User: The target is precorrin methylase from Streptomyces, possibly just one domain of it.

Target sequence: MESVTRAGAHPEPSVASASAPMAPDAPTPSLPCPGLVVGVGAGRGVSVGEVTGLIRRTLDGAGLSVCEVVELATVEGKADEPGLVAAAARLGVPLRGYGAAALASVAVPSPSETALTTVGTPSVAEAAALLATGPGGEMLVPKRKSEPRGRPARATCAIARRGKHGQGGQR

Starting binder: DIVYEEEEDDDYRYIQVHWYKKGNRKYYVVTDYYKEDGKWYEIINYVYIDKDGTRIVPRKEYILQ

This is the structural model for those sequences.
């Protein structure tokens, strides 16, 4: 959901039917989406544009909507990286950091050889996406890297879908 | 404290991230400016960090005067 609206326009909330009575249209053509988690990896100093651009391009390439994203997930040490915080704010979703030990226990499709051999952590983007989705989560898009022109990539992302009960209400 | 500033999109967008520490809590204020039809608009997001991660309070958009 795009949260950009025109400033100063605060109409009274209309009392539109918040829940219309069940219409006689018994067949529902589609089920509600359980929500997408975007796992992100980031180098120090990554720009907001590089992060958001990668995420939007990855969603678009997979036919997924940014409105379905409910969380950005990363490793604990990256959860206060300003470019990621700003990206989360622009997308209107929380950014959560997960502990490296928990991430290291997650089996991922595209393990980072450096993360596995030097720090013992698989791809941050993939592991965080899967861990944050909880049981029944499904990887929809494996790790993708940003493609800044003439520079090393500083952002990665992966997209996973929560299972039926992956709304994250439990502690 | 200003910890991050970035001008983006060929002078069409500018963003600042400030964080503050008050007591034992860390807060972020993300101020996101964009230009449309010669006017600047300001979106302010408040970001709190709790045991469950960051929490973003619904945004407000303002026309800068």

All structures and binding effects here are a model's predictions, not measurements.

Classify the effect of the binder mutations Asn45Thr/Gly53Asn on binding as increased, decreased, or unchanged.

Expert: Increased, by prediction, so this mutant becomes the reference. Thr45 keeps the contact with target Ala89, and position 53 still only grazes target Leu95 and Arg96. The gain may come from a shifted pose, which brings binder Tyr14, Tyr33 and Tyr48 against target His10, Pro11 and Ala23, respectively.

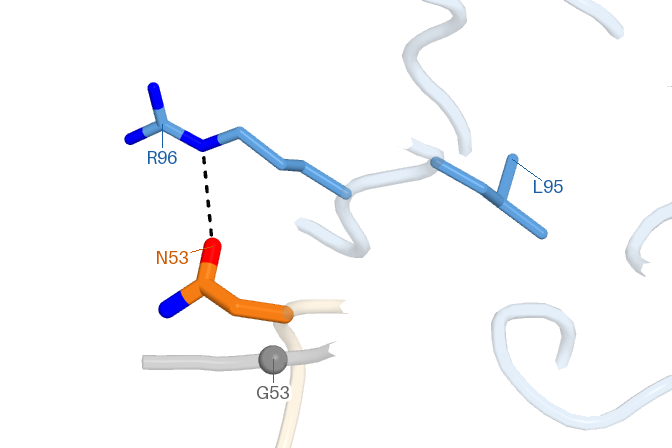
Gly53Asn near target Leu95 and Arg96, with the old binder laid onto the new pose and old side chains gray, new ones orange and target residues blue. Here and below, any dashes link polar atoms that lie close in one sampled model; the text counts only contacts that most of the models share.

User: Suppose Asp9Glu/Tyr20Lys were introduced. What would happen to binding?

Expert: Probably little change is the prediction, and the reference stays. Neither acid at loop position 9 holds the target, and Tyr20 gives up only a faint touch with target Val15. The pose shifts and binder Tyr48 leaves target Ala23, apparently at little cost.

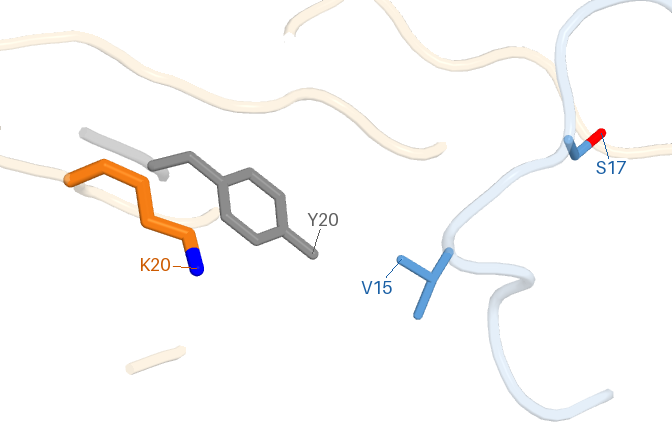
Tyr20Lys near target Val15 and Ser17.

User: What does Thr54Arg/Ile56Pro do to the strength of the complex?

Expert: It is predicted to strengthen it, making this the new reference. Both old residues, in the binder's fifth strand, only skim the target. In an adjusted pose, Arg54 lies against target Ala79 and Leu95, forms a salt bridge with Asp80 and shares a backbone hydrogen bond with Leu95. Pro56 rests on target Gly92 and Val93. Either mutation could contribute.

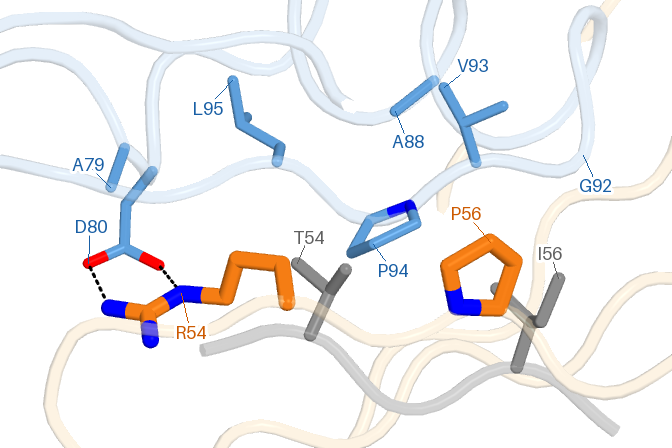
Thr54Arg/Ile56Pro with target Ala79, Asp80 and Gly92 through Leu95.

User: Is binding increased, decreased, or unchanged by Gln16Glu/Pro56Gln?

Expert: Decreased in the model, so the reference holds. Position 16 loses its light touch with target Pro13. Gln56 abandons target Gly92 and Val93 and hydrogen bonds to the backbone of Ala79 and Leu95. The binder docks differently, and the new bonds apparently do not compensate.

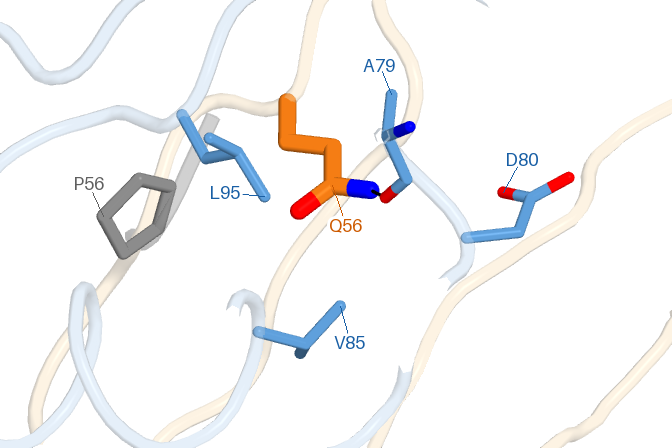
Pro56Gln near target Ala79 and Leu95, with the old binder laid onto the new pose.

User: What would happen with Tyr4Phe/Pro58Ala?

Expert: Predicted binding would improve, and this mutant becomes the reference. Phe4 trades tyrosine's hydrogen bond to the backbone of target Val48 for nonpolar contact with that residue, while keeping Pro82. Ala58 reaches target Pro24, where proline had no steady partner. Binder Glu6 gains contact with target Val48 and a hydrogen bond to Gly49's backbone. A few contacts elsewhere lapse, and the credit cannot be divided.

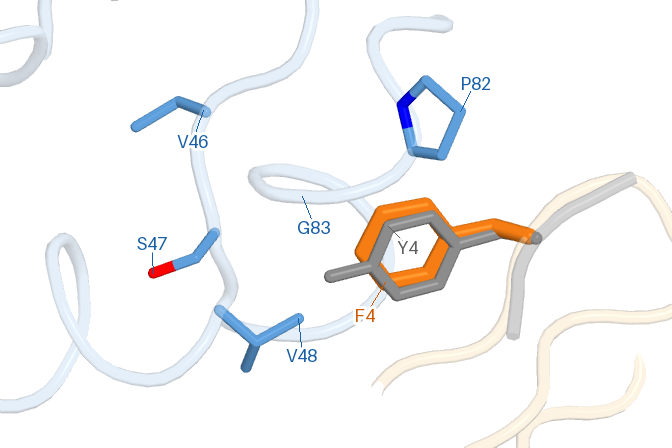
Tyr4Phe beside target Val48 and Pro82.

User: What does Gln16Phe/Arg55Asn do to the complex?

Expert: It weakens it greatly in the prediction, leaving no reliable pose, and is dropped. In the reference, Gln16 sits against target Pro13, while Arg55 only brushes target Thr28 and Pro94. These modest contacts do not explain so large a loss.

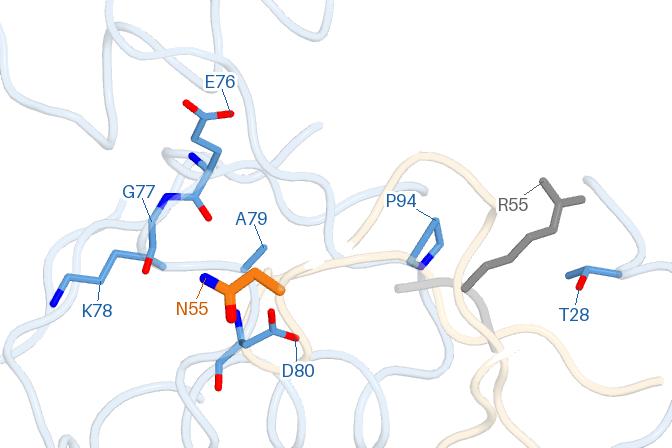
Arg55Asn near target Thr28 and Pro94, with the mutant laid onto the reference pose.

User: Classify the effect of Val30Ala/Glu61Asp.

Expert: Sharply decreased, as modelled, with no trustworthy placement, so the reference stays. Val30, in the third strand, covers Ala86 and Ala89 on a target helix, and alanine may be too short to reach them. Glu61 only grazes target Met1, though its mutation may also matter.

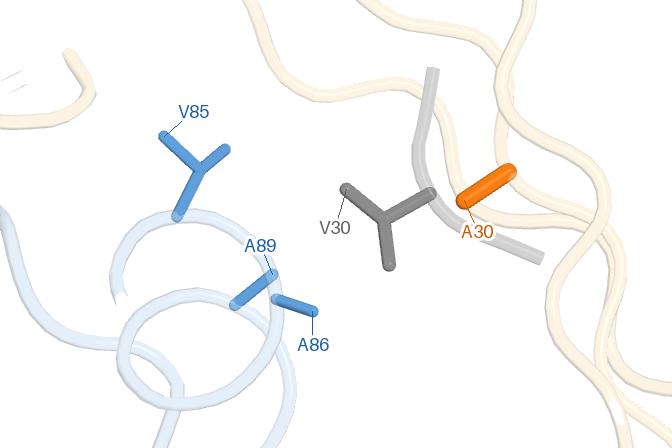
Val30Ala facing target Ala86 and Ala89, with the mutant laid onto the reference pose.

User: Suppose Pro56Leu/Tyr62Val were introduced. What then?

Expert: Binding would be expected to weaken, so neither is kept. Pro56 now nestles against target Val93 and Pro94, whereas Leu56 touches Pro27 and Pro94. Position 62 loses a glancing contact with target Met1 and Glu2. The pose shifts, adding some contacts but breaking the backbone bond from binder Asp52 to target Gly97.

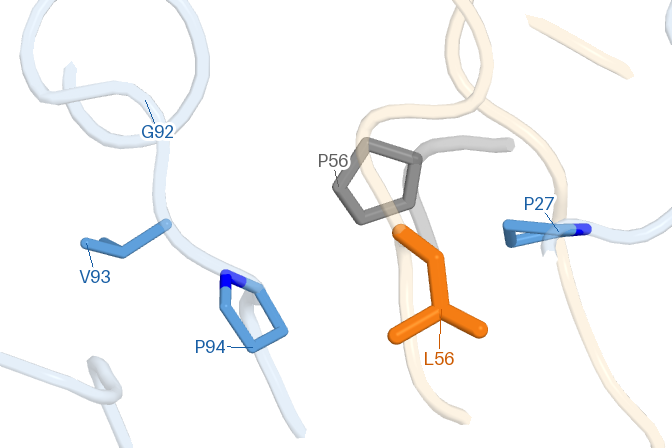
Pro56Leu among target Pro27, Val93 and Pro94.

User: What does Tyr33Thr/Pro56Ile do to binding strength?

Expert: It weakens it, by prediction, and is set aside. Thr33 loses the aromatic ring's contacts with target Pro11 and Pro13, and Ile56 leaves target Val93 and Pro94 for Pro27. Binder Asp52 again loses its bond to target Gly97, hinting that proline's rigidity helps position this stretch.

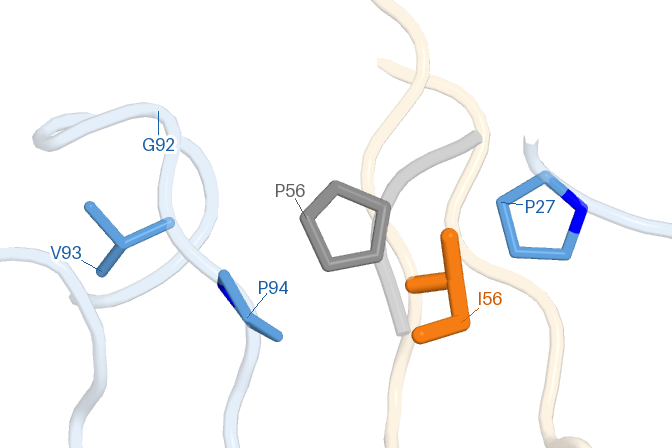
Pro56Ile among target Pro27, Val93 and Pro94.

User: Is binding increased, decreased, or unchanged by Arg25Tyr/Asp32Gly?

Expert: Greatly decreased in the prediction, so the reference stands. Position 25 has no steady target partner either way. Gly32 gives up the salt bridge to target Arg90, and binder Arg13 also leaves that residue as the pose moves. The missing charge is a plausible cause, and glycine may loosen the strand too.

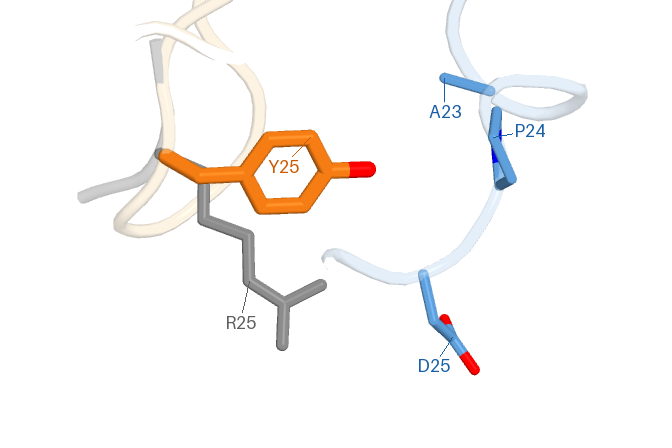
Arg25Tyr near target Ala23, Pro24 and Asp25.

User: What would happen with Ile15Glu/Tyr20Leu?

Expert: Modelled binding would weaken severely, and the mutant is discarded. Like isoleucine, Glu15 touches target Val48, and it even adds a salt bridge to Arg90. But the pose shifts, binder Glu6 loses its hold on target Val48, and Leu20 lacks the contact Tyr20 now makes with target Ala20. A charge may sit poorly against that valine.

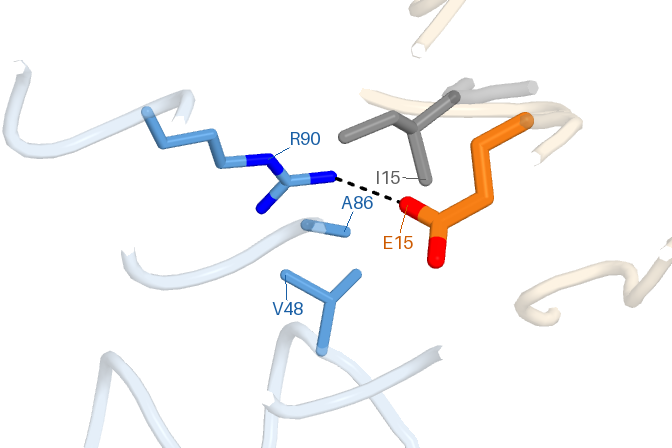
Ile15Glu with target Val48, Ala86 and Arg90.

User: What does Ile15Lys/Val29Leu do to the complex?

Expert: It weakens it drastically in the model, which finds no dependable pose, so the reference remains. Val29 has no steady target contact, while Ile15 leans on target Val48. Both charges have now fared badly at position 15, suggesting a nonpolar preference, though neither is tested alone.

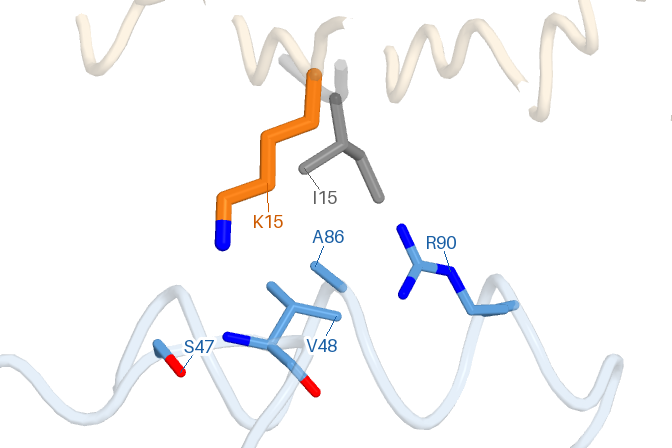
Ile15Lys near target Val48 and Arg90, with the mutant laid onto the reference pose.

User: Classify the effect of Glu8Gln/Arg13Glu.

Expert: Decreased, as computed, so it is not adopted. Neutral Gln8 loses the salt bridge to target Arg90. Glu13 removes a like charge near that arginine, but forms no bridge and forfeits Arg13's contact with it. In the shifted pose, any relief of repulsion seems outweighed.

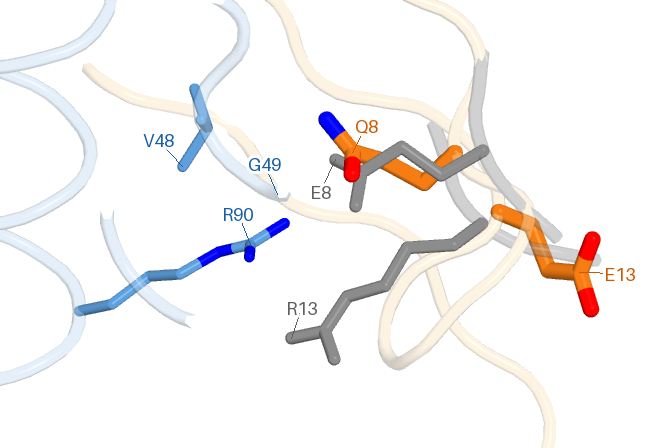
Glu8Gln/Arg13Glu near target Val48, Gly49 and Arg90, with the old binder laid onto the new pose.

User: Suppose Asp52Glu/Arg59Met were introduced. How would binding respond?

Expert: It would be expected to weaken, leaving the reference in place. Loop residue 52 keeps its backbone bond to target Gly97 but loses the salt bridge to Arg96, perhaps because glutamate's extra length misplaces the charge. Met59 cannot replace arginine's hydrogen bond to the backbone of target Arg90.

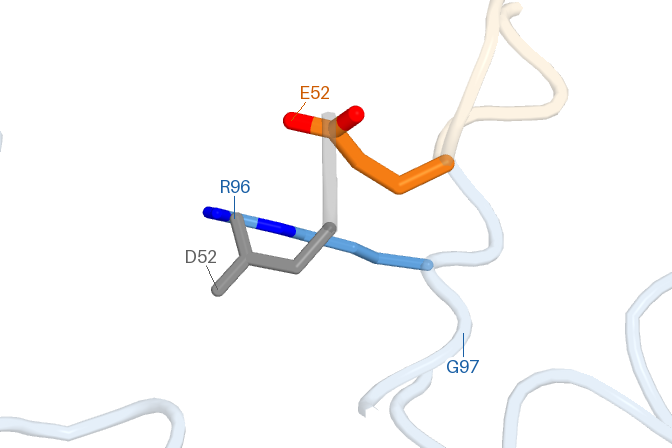
Asp52Glu beside target Arg96 and Gly97.

User: What does Gln16Ala/Asp52Asn do to binding strength?

Expert: It is predicted to weaken it greatly, with no credible pose, and is rejected. Alanine trims the side chain that meets target Pro13, and asparagine lacks the charge that pairs with target Arg96. Either loss could matter.

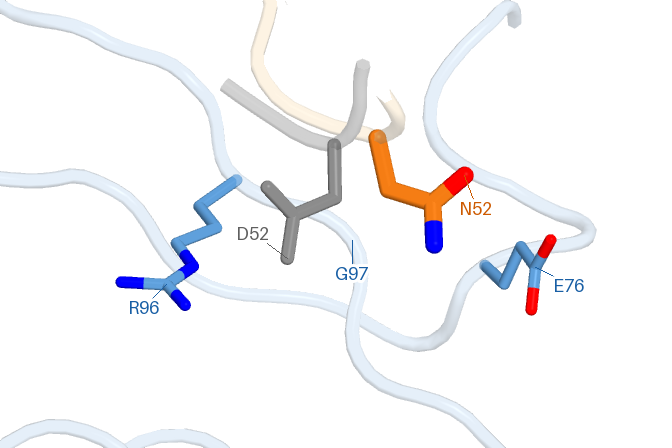
Asp52Asn near target Glu76, Arg96 and Gly97.

User: Is binding increased, decreased, or unchanged by Asp52Leu/Tyr62Gln?

Expert: Strongly decreased, by prediction, so the reference holds. Leu52 loses both the salt bridge to target Arg96 and the backbone bond to Gly97, while Gln62 loses only a faint touch with the target's N-terminus. As the pose shifts, binder Arg59 also releases target Arg90. Every replacement of Asp52 accompanies a loss, suggesting that both its charge and its length count.

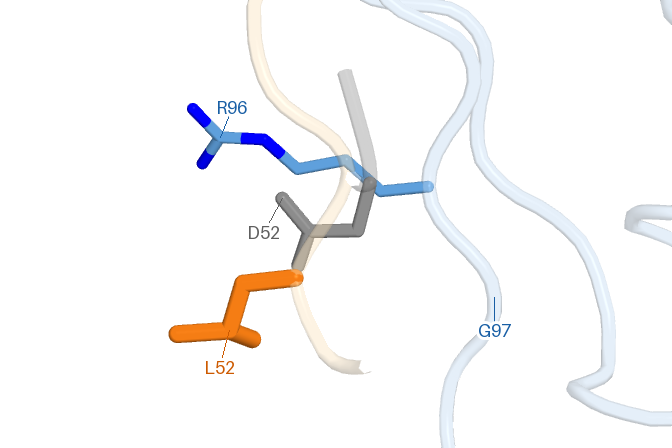
Asp52Leu beside target Arg96 and Gly97.

User: What would happen with Glu8Ala/Pro56Glu?

Expert: Predicted binding would fall steeply, with no reliable placement, so neither is carried forward. Ala8 cannot form the salt bridge to target Arg90, and Glu56 puts a charge where proline meets the nonpolar target residues Val93 and Pro94. Both plausibly hurt.

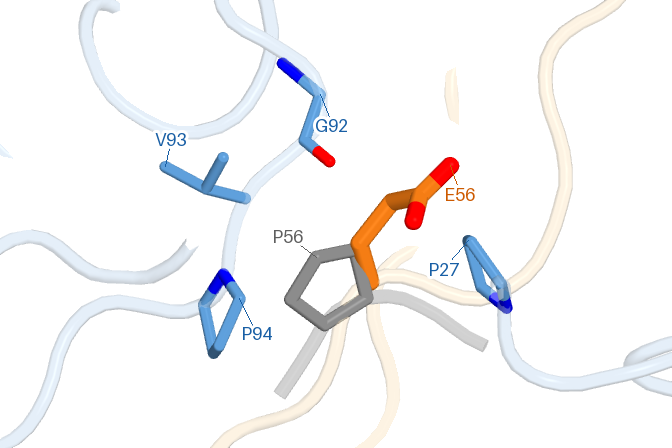
Pro56Glu near target Pro27, Val93 and Pro94.

User: What does Asp32Val/Glu42Ser do to the complex?

Expert: It weakens it severely in the model, leaving the pose uncertain and the reference unchanged. Glu42 has no steady target partner, whereas Asp32 pairs with target Arg90. Valine favors strands, yet its mutant fares badly like the glycine one, which suggests that the lost charge matters.

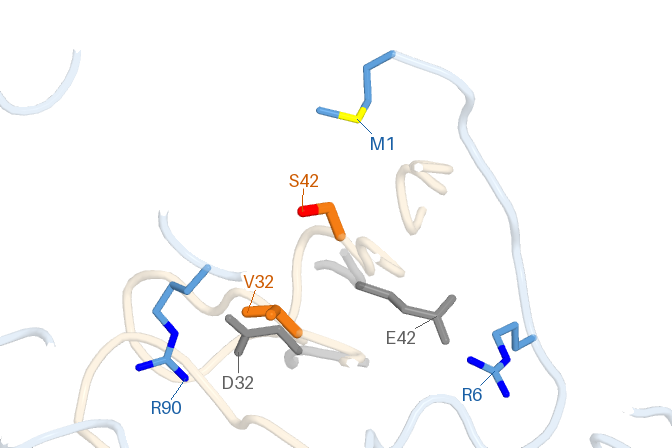
Asp32Val/Glu42Ser with target Met1, Arg6 and Arg90, the mutant laid onto the reference pose.

User: Which design is best overall, and what does this target want from a binder?

Expert: The best combines Asn45Thr/Gly53Asn, Thr54Arg/Ile56Pro and Tyr4Phe/Pro58Ala. Its interface is confidently modelled, and its predicted binding is far better than the starting binder's.

Final binder: DIVFEEEEDDDYRYIQVHWYKKGNRKYYVVTDYYKEDGKWYEIITYVYIDKDNRRPVARKEYILQ

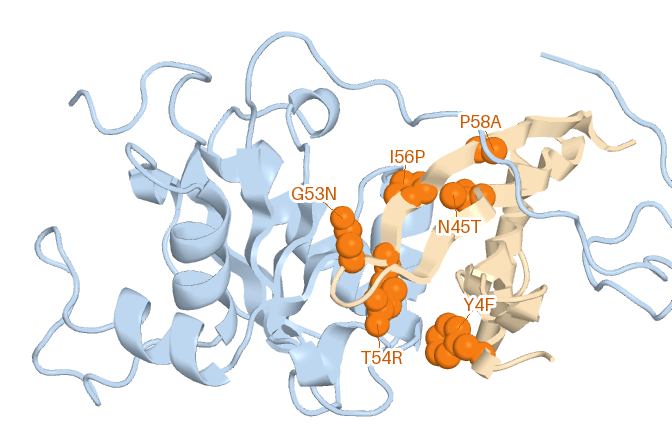
The whole final complex, with the target pale blue, the binder pale orange and side chains that differ from the start as orange spheres.

Because the mutations come in pairs, individual preferences are inferences. The predictions favor complementary charges: binder Glu8 and Asp32 for target Arg90, the short Asp52 for target Arg96, and Arg54 for target Asp80. Binder Arg59 adds a hydrogen bond to target Arg90's backbone.

They also favor nonpolar side chains on nonpolar patches: binder Phe4 and Ile15 at target Val48, Val30 over target Ala86 and Ala89, Pro56 against target Val93 and Pro94, and the Tyr33 ring on target Pro11 and Pro13.

They argue against removing those acids, lengthening Asp52, charging position 15, shrinking Val30 or Tyr33, and replacing Gln16 or Pro56, even when a mutant gains a hydrogen bond or salt bridge in exchange.